# Side-chain swaps in a minibinder for a YcgL domain protein

The target is the YcgL domain-containing protein GP2143_07219 from Gammaproteobacteria.

Target sequence: MKRICTIYRSPKREGMYLYVDKAEDLSRVPAPLLQTFGKPEHAMVLVLSPDRELARVDVIRVLAEVEEKGFFLQMPPRQDGYNRDLHEKNSKISLR

Starting minibinder: MLSEEMVKKAEVFFAIPLIKDEETLNELVDEFIEMNGLSEKYRPQLRRIARREWEKYKREYLGQ

Predicted structure:
Amino acid sequence: MKRICTIYRSPKREGMYLYVDKAEDLSRVPAPLLQTFGKPEHAMVLVLSPDRELARVDVIRVLAEVEEKGFFLQMPPRQDGYNRDLHEKNSKISLR
Amino acid sequence: MLSEEMVKKAEVFFAIPLIKDEETLNELVDEFIEMNGLSEKYRPQLRRIARREWEKYKREYLGQ
């Protein structure tokens, strides 16, 4: 199965990407997520399929989450300081 | 030289698909050029950007 996805870049968090179905776009993305992610910057449209390998995430998981939730949020590569900063912001959003 | 905006797009594009070898790298560069209607004169710069993203991945994946 193939799916046409739009990928957005976060202006607030380098290395953070948001994948959505091209047709649904951002319609199923929670508002609190967008507060953390920032104003989505359109990066590309990419056709994803089970055969297209991704560097840092399983494409099967991406396709499943986009179908089920309407989005997939790719976190930046793990680093101690960077991960702590991101975790702190997510905790504030979670407390809402 | 590519614009700052186009460099940022290239960095995202080369960070997401898996680059396994030079053939894959070149195929992705071809795809990016076609997608954005870019002149072939930018190919050397795009290859450098793709190689940088591939090296980042190898560090993260291989611990090198």
């Amino acid at each position: 199965m193939k799916r046409i996805c739009t990928i957005y870049r976060s202006p607030k968090r380098e290395g953070m990407y948001l994948y959505v179905d091209k047709a649904e776009d951002l319609s199923r993305v929670p508002a609190p997520l967008l507060q953390t992610f920032g104003k989505p910057e359109h990066a590309m449209v990419l056709v994803l399929s089970p055969d297209r390998e991704l560097a840092r995430v399983d494409v099967i998981r991406v396709l499943a989450e986009v179908e089920e939730k309407g989005f997939f949020l790719q976190m930046p590569p793990r680093q101690d300081g960077y991960n702590r900063d991101l975790h702190e912001k997510n905790s504030k959003i979670s407390l809402r | 030289m590519l614009s700052e905006e186009m460099v940022k797009k290239a960095e995202v594009f080369f960070a997401i698909p898996l680059i396994k070898d030079e053939e894959t790298l070149n195929e992705l560069v071809d795809e990016f050029i076609e997608m954005n209607g870019l002149s072939e004169k930018y190919r050397p710069q795009l290859r450098r950007i793709a190689r940088r993203e591939w090296e980042k991945y190898k560090r993260e994946y291989l611990g090198q």

All structures and binding outcomes here are computer predictions, not measurements.

## Helix 3, helix 1 and the contact loop

Trial 1. Does the swap p.Glu53Leu improve, impair or maintain the starting design's binding?

Result: It likely impairs binding severely. The binder's Glu53, in helix 3, only grazes target Arg56, yet leucine leaves no reliable bound arrangement. Losing a negative charge near that arginine may matter, but so faint a contact hardly explains the drop. The starting design remains the template, the best design so far and the basis for the next trial.

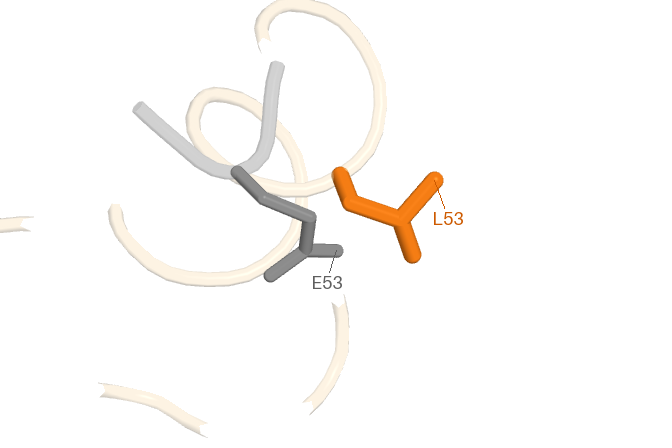
The p.Glu53Leu site, with no target residue near enough to draw; close-ups show old side chains in gray, new ones in orange and target residues in blue. Each close-up shows one of several predicted models, with close polar atoms joined by dashes; some don't hold up in repeat predictions, and the text doesn't count them.

Trial 2. What does p.Lys8Ile + p.Leu18Gly + p.Glu31Ile do to affinity?

Result: It sharply reduces predicted affinity. In the template, loop residue Leu18 lies against target Glu53, Leu54 and Ala55, with a backbone hydrogen bond to that glutamate. Binder Glu31, in helix 2, forms a salt bridge with target Arg52, while Lys8, in helix 1, sits near the like-charged target Arg9. The variant has no convincing placement, so the lost packing and salt bridge may outweigh any relief from repulsion.

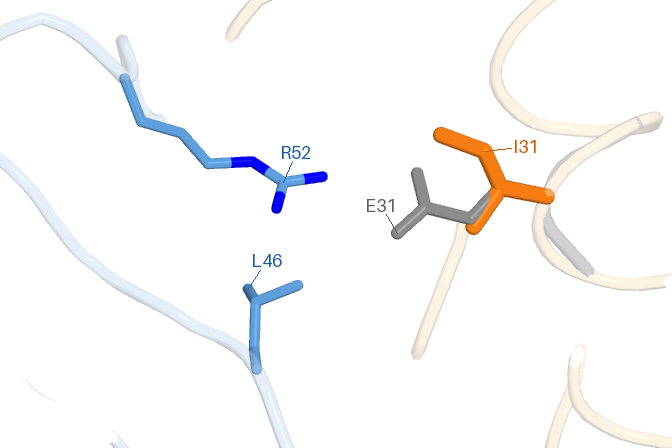
The p.Glu31Ile swap, overlaid on the template's pose, with target Leu46 and Arg52.

Trial 3. True or false: p.Val12Leu + p.Phe13Lys + p.Lys20Asn costs the binder some binding?

Result: True, a large loss is predicted. The template's Val12 nestles against target Arg9, Tyr17, Ala43 and Met44, its Phe13 also covers Met44, and its loop residue Lys20 pairs with target Glu53. The variant fails to dock reliably. Placing a charge against methionine is a plausible cause, though the swaps cannot be separated.

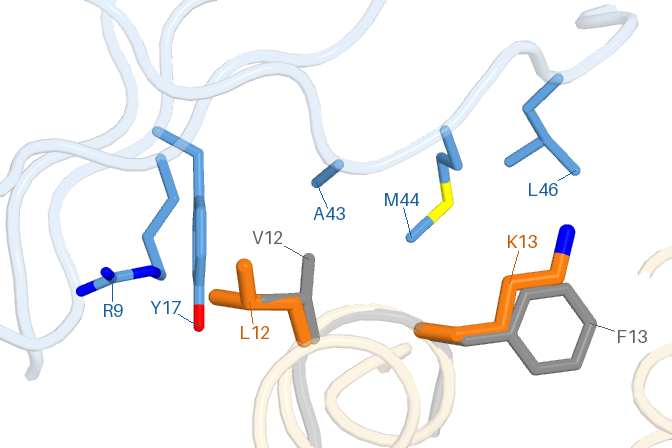
The p.Val12Leu + p.Phe13Lys swaps, overlaid on the template's pose, with target Arg9, Tyr17, Ala43, Met44 and Leu46.

Trial 4. Does p.Leu18Asp make a better, worse or equivalent binder?

Result: A far worse binder is predicted. Leucine rests along target Glu53, Leu54 and Ala55, whereas aspartate leaves the complex poorly defined. A carboxylate here would sit beside the target's glutamate, so repulsion is a reasonable inference.

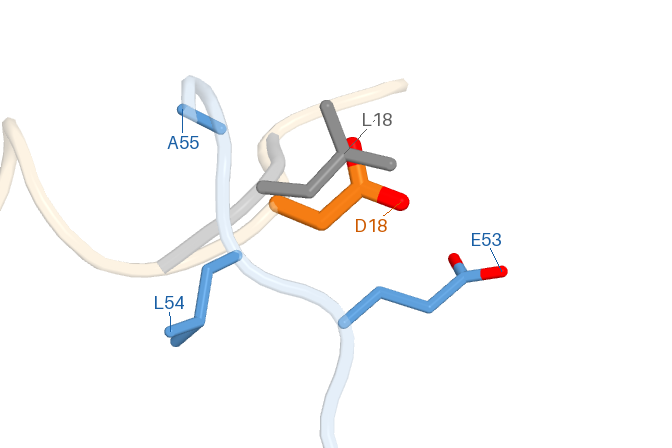
The p.Leu18Asp swap, overlaid on the template's pose, with target Glu53, Leu54 and Ala55.

Trial 5. Would you expect p.Pro17Lys to improve, impair or maintain binding?

Result: It likely improves binding greatly, and this variant becomes the template. The binder's Pro17, in the loop after helix 1, only brushes the target stretch from Arg52 to Ala55. Lysine puts a positive charge near target Arg52, which by itself should not help. However, the binder shifts, and its Met35 in helix 2 now meets target Leu46. The benefit may come from releasing proline's backbone constraint more than from adding lysine.

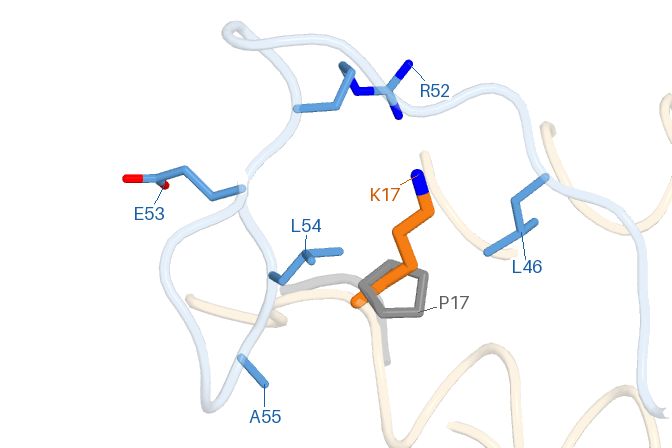
The p.Pro17Lys swap with target Leu46, Arg52, Glu53, Leu54 and Ala55.

## The face of the target's strands

Trial 6. How does p.Phe13Tyr + p.Lys20Gln + p.Met35Arg affect affinity?

Result: Predicted affinity falls steeply. The template's Phe13 touches target Met44 and Leu46, its Met35 also touches Leu46, and its Lys20 pairs with target Glu53. No dependable pose emerges for the variant. Glutamine gives up the charge pair, and arginine brings a charge to a nonpolar contact; either could contribute.

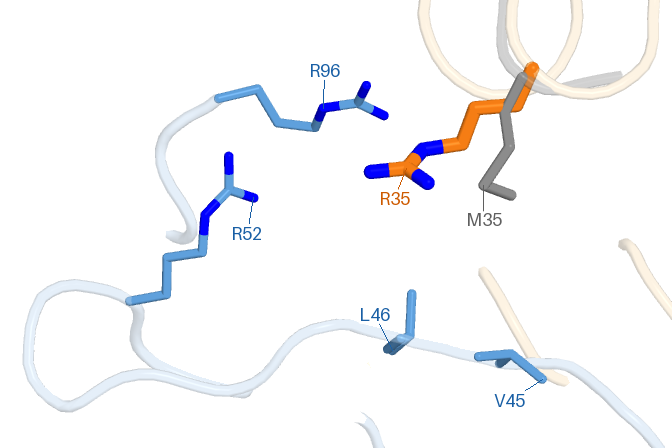
The p.Met35Arg swap with target Val45, Leu46, Arg52 and Arg96.

Trial 7. True or false: p.Val12Ser + p.Phe13Tyr + p.Leu28Ile weakens binding?

Result: False; predicted binding is about the same, and the template stays. Binder Ser12 trades valine's contacts with target Ala43 and Met44 for a hydrogen bond to target Tyr17. Binder Tyr13 keeps target Met44 but loses Leu46, and position 28, once faintly touching target Arg52, has no steady partner.

As the pose shifts, binder Ile16 gains target Met44, while binder Leu18, Glu31 and Met35 lose their links to target Leu54, Arg52 and Leu46, respectively. Gains and losses appear to balance.

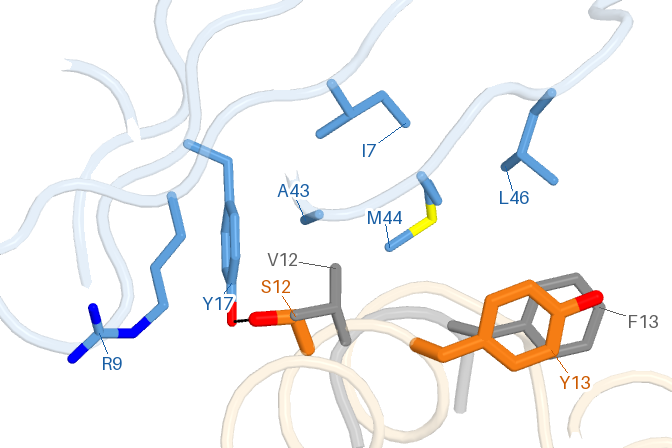
The p.Val12Ser + p.Phe13Tyr swaps with target Ile7, Arg9, Tyr17, Ala43, Met44 and Leu46.

Trial 8. Is the binder better, worse or equivalent with p.Val12Trp + p.Ile16Leu + p.Tyr61Asp?

Result: It is predicted to be much worse. Binder Trp12 reaches target Arg9 and Ala43 but loses valine's hold on Tyr17 and Met44. Binder Leu16 exchanges target Ile7 for Met44, and position 61 has no lasting contact either way. The binder moves, losing Ala15's backbone hydrogen bond to target Arg56, Lys20's salt bridge and Glu60's contact with target Pro77. Tryptophan's bulk may be pushing helix 1 out of place.

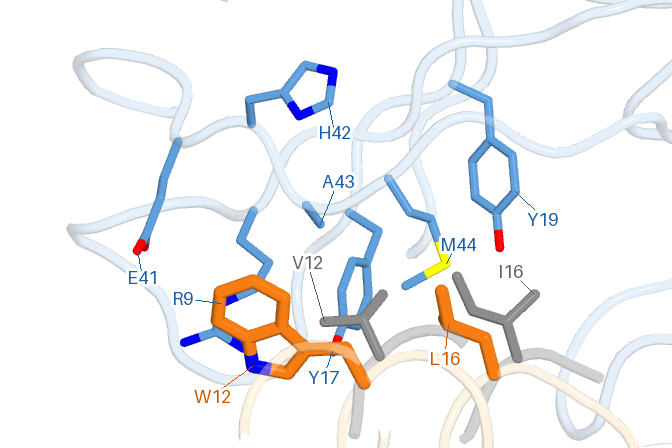
The p.Val12Trp + p.Ile16Leu swaps with target residues including Arg9, Tyr17, Tyr19, Ala43 and Met44.

## Around target Arg52, Ala55 and Arg56

Trial 9. Does p.Glu31Val + p.Lys56Ile + p.Tyr57Asp improve, impair or maintain binding?

Result: It likely impairs binding heavily. In the template's helix 3, Tyr57 leans on target Ala55 and Arg56, while Lys56 scarcely reaches that arginine. The variant, which has no clear docking position, lacks both the aromatic ring and the Glu31 charge that pairs with target Arg52. Either loss could loosen its hold on this target loop.

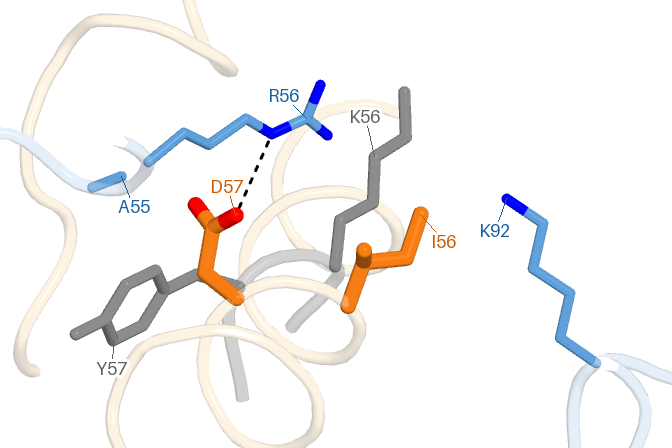
The p.Lys56Ile + p.Tyr57Asp swaps with target Ala55, Arg56 and Lys92.

Trial 10. What happens to affinity with p.Leu28Glu + p.Glu31Val + p.Tyr57Pro?

Result: Computed affinity drops a long way. Binder Leu28 only skims target Arg52, but the swaps again remove Glu31's salt bridge and Tyr57's ring, and the binder cannot be placed with confidence. Proline may also distort helix 3, since it cannot donate a backbone hydrogen bond.

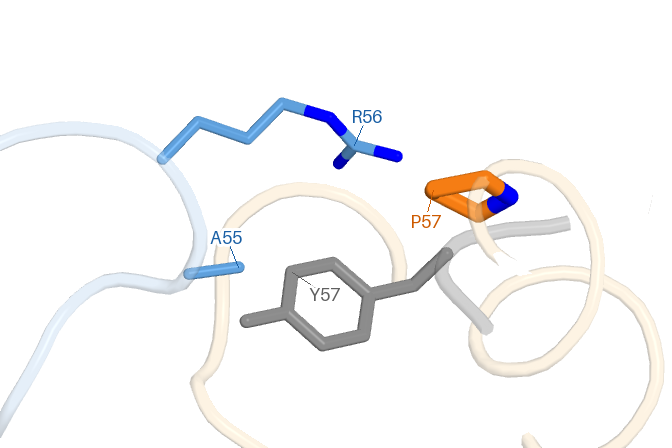
The p.Tyr57Pro swap, overlaid on the template's pose, with target Ala55 and Arg56.

Trial 11. True or false: p.Phe13Arg + p.Ala15Glu + p.Tyr57Ala sacrifices some binding?

Result: True, and the predicted loss is large. Arginine replaces the ring lying on target Met44 and Leu46, and alanine removes the ring on target Ala55 and Arg56. Glutamate may crowd the spot where binder Ala15 makes its backbone hydrogen bond to Arg56. With no trustworthy pose, the share of each swap is unknown.

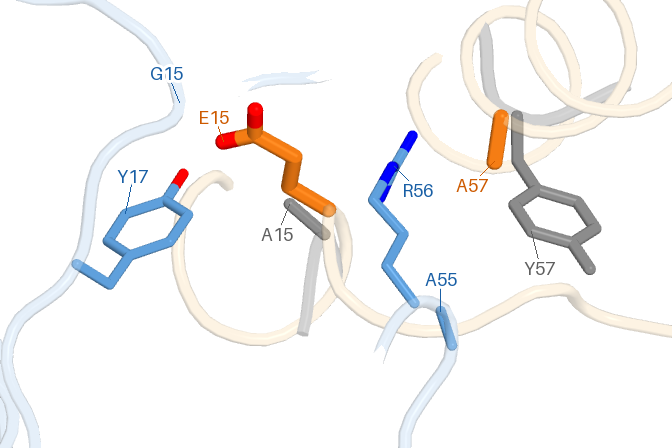
The p.Ala15Glu + p.Tyr57Ala swaps, overlaid on the template's pose, with target Gly15, Tyr17, Ala55 and Arg56.

Trial 12. How does p.Val12Ile + p.Leu18Ala + p.Tyr57Phe compare: better, worse or equivalent?

Result: A worse binder is predicted. The binder's Ile12 and Phe57 keep their predecessors' packing partners. Its Ala18 retains the backbone bond to target Glu53 but no longer reaches Ala55, and its Ile16 loses target Ile7. Thinner packing may explain the decline, although no swap is isolated.

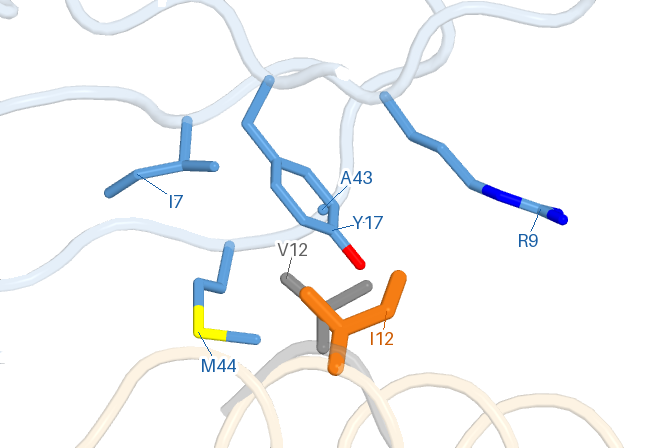
The p.Val12Ile swap with target Ile7, Arg9, Tyr17, Ala43 and Met44.

## Where helix 1 meets the loop

Trial 13. Would p.Leu18Lys improve, impair or maintain binding?

Result: It likely maintains binding, and the template is unchanged. Lysine still lies along target Glu53, Leu54 and Ala55, although the pose shifts and the backbone bond to Glu53 disappears. Its long hydrocarbon stem apparently stands in for leucine. The contrast with aspartate suggests that side-chain length and the sign of the charge matter here.

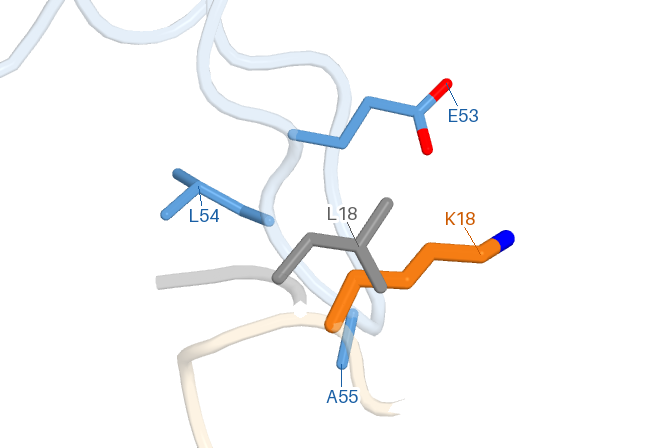
The p.Leu18Lys swap with target Glu53, Leu54 and Ala55.

Trial 14. What does p.Phe13Leu + p.Lys17Thr + p.Lys20Tyr do to affinity?

Result: It raises predicted affinity, and all three swaps enter the template. Binder Leu13 still covers target Met44 and Leu46, Thr17 removes the like charge beside target Arg52, and Tyr20 gives up the salt bridge to target Glu53. Binder Lys9 now hydrogen-bonds to the backbone of target His42 and Ala43 and rests against the latter.

Meanwhile, binder Ile16, Leu18 and Met35 lose touch with target Ile7, Leu54 and Leu46, respectively. The new hydrogen bonds and reduced repulsion may outweigh these losses.

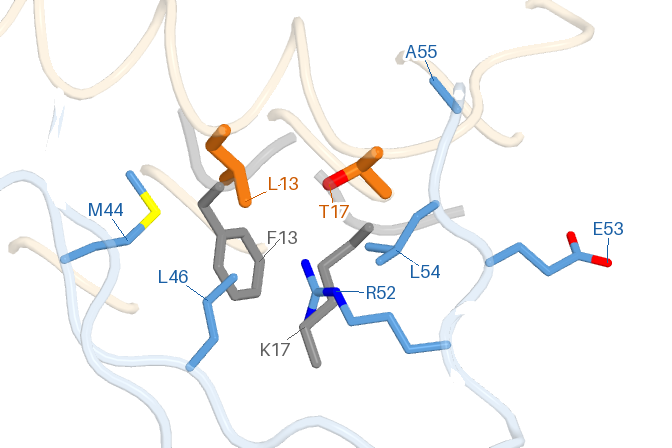
The p.Phe13Leu + p.Lys17Thr swaps with target Met44, Leu46 and Arg52 through Ala55.

Trial 15. True or false: p.Leu13Ile + p.Ile16Leu + p.Leu18Pro costs binding?

Result: True, much of the modelled binding is lost. The template's Leu13 and Ile16 sit on the target's strands, while the backbones of its Ile16 and Leu18 bond to target Ala55 and Glu53. The variant finds no settled pose. Proline could disrupt that backbone pairing, and altered branching at positions 13 and 16 could spoil the fit.

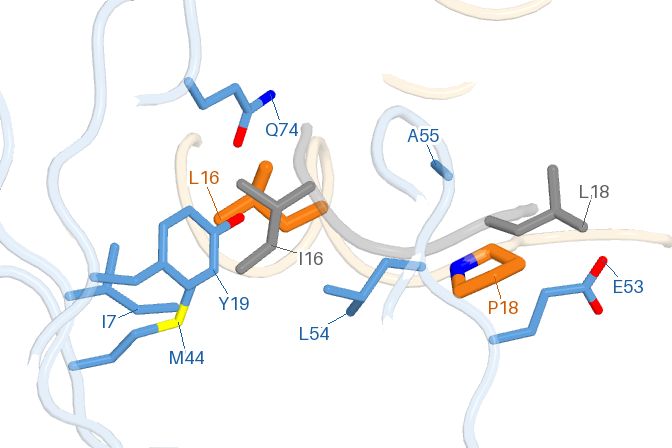
The p.Ile16Leu + p.Leu18Pro swaps with target residues including Ile7, Tyr19, Met44, Glu53 and Ala55.

Trial 16. Does p.Lys8Arg + p.Ala15Val + p.Leu18Gln give a better, worse or equivalent binder?

Result: The prediction is a far worse binder. Binder Arg8 stays near target Arg9 and adds a salt bridge to target Glu41, while Gln18 keeps leucine's contacts. Binder Val15 touches target Tyr17 but lacks alanine's backbone hydrogen bond to target Arg56. That loss may matter, but the contacts do not fully explain so large a drop.

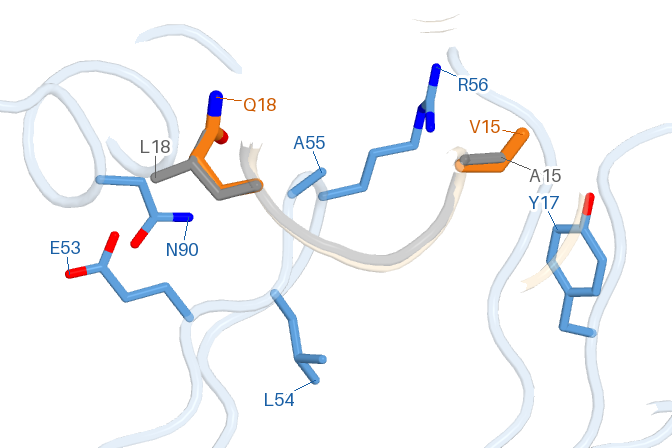
The p.Ala15Val + p.Leu18Gln swaps, with the template overlaid on the new pose, beside target Tyr17, Glu53 through Arg56, and Asn90.

Trial 17. Should p.Met1Ser + p.Leu18Lys + p.Tyr20Lys improve, impair or maintain binding?

Result: It likely improves binding, and the variant becomes the template. Binder Lys18 preserves leucine's backbone bond and packing while adding a salt bridge to target Glu53. Binder Lys20 pairs with the same glutamate, which tyrosine hardly reaches. Position 1 has no steady contact before or after, and binder Tyr57 loses a hydrogen bond to target Ala55's backbone. The paired lysines plausibly supply the gain, though p.Leu18Lys alone is neutral in an earlier template.

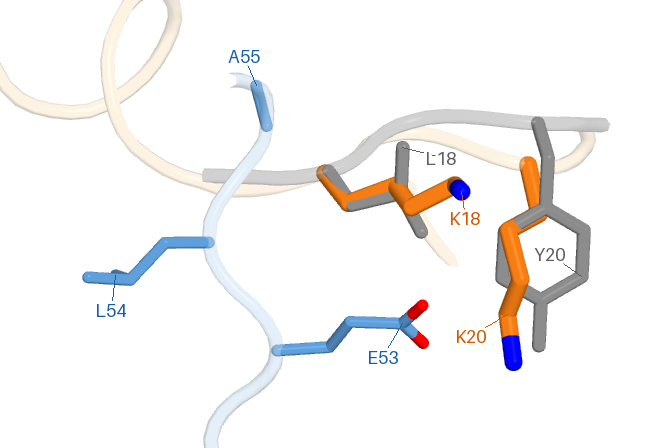
The p.Leu18Lys + p.Tyr20Lys swaps with target Glu53, Leu54 and Ala55.

Trial 18. How does p.Ile16Ala change affinity?

Result: It greatly reduces predicted affinity. Binder Ile16 presses against target Tyr17 and shares a backbone hydrogen bond with target Ala55. With alanine, no credible complex emerges. Since alanine could make the same backbone bond, the missing nonpolar bulk is the likely cause.

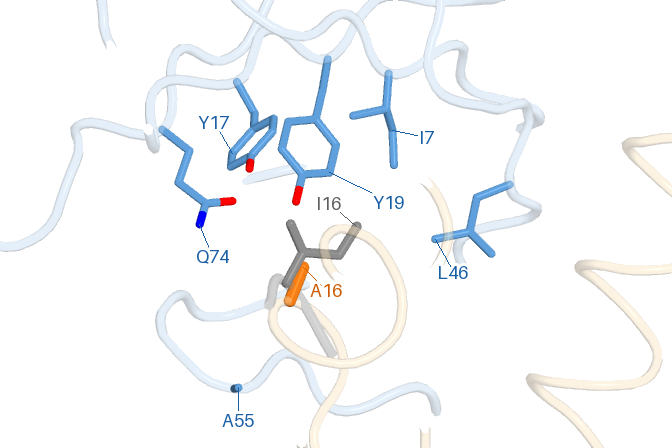
The p.Ile16Ala swap with target Ile7, Tyr17, Tyr19, Leu46, Ala55 and Gln74.

## What this target wants from a binder

The best design comes from trial 17 and is predicted to bind far better than the start. Its net change is p.Met1Ser + p.Phe13Leu + p.Pro17Thr + p.Leu18Lys, with position 20 back to lysine.

Final sequence: SLSEEMVKKAEVLFAITKIKDEETLNELVDEFIEMNGLSEKYRPQLRRIARREWEKYKREYLGQ

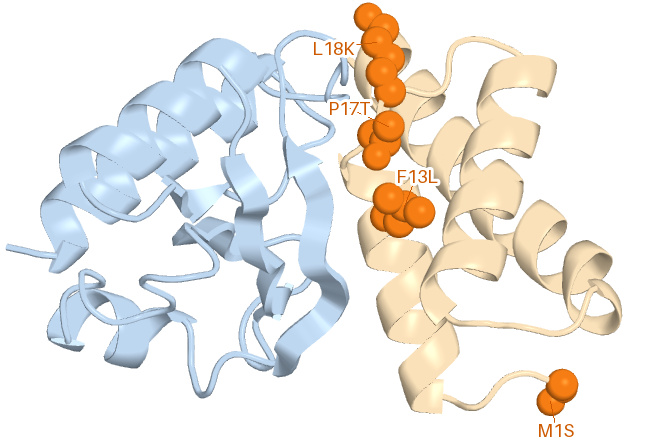
The final complex, with the target pale blue, the binder pale orange and side chains that differ from the start as orange spheres.

The predictions favor a mostly nonpolar face on helix 1, with binder Val12, Leu13 and Ile16 covering target Tyr17, Ala43, Met44 and Leu46. Position 16 appears to need isoleucine's bulk, while position 12 accepts serine in one combination. Binder Lys9 and a small Ala15 add hydrogen bonds on either side.

In the loop, they favor replacing Pro17, keeping the backbone paired with target Glu53 and Ala55, and offering that glutamate lysines at positions 18 and 20. Binder Glu31 and Glu60 complement target Arg52 and Arg56, and an aromatic Tyr57 covers target Ala55, though none of these three is tested alone.

The clearest binder swaps to avoid are p.Ile16Ala, p.Leu18Asp and p.Glu53Leu. Less certainly, because the evidence comes from combined swaps, the predictions disfavor tryptophan at 12, positive charge at 13, larger residues at 15, glycine or proline at 18, and losing the acid at 31 or the ring at 57.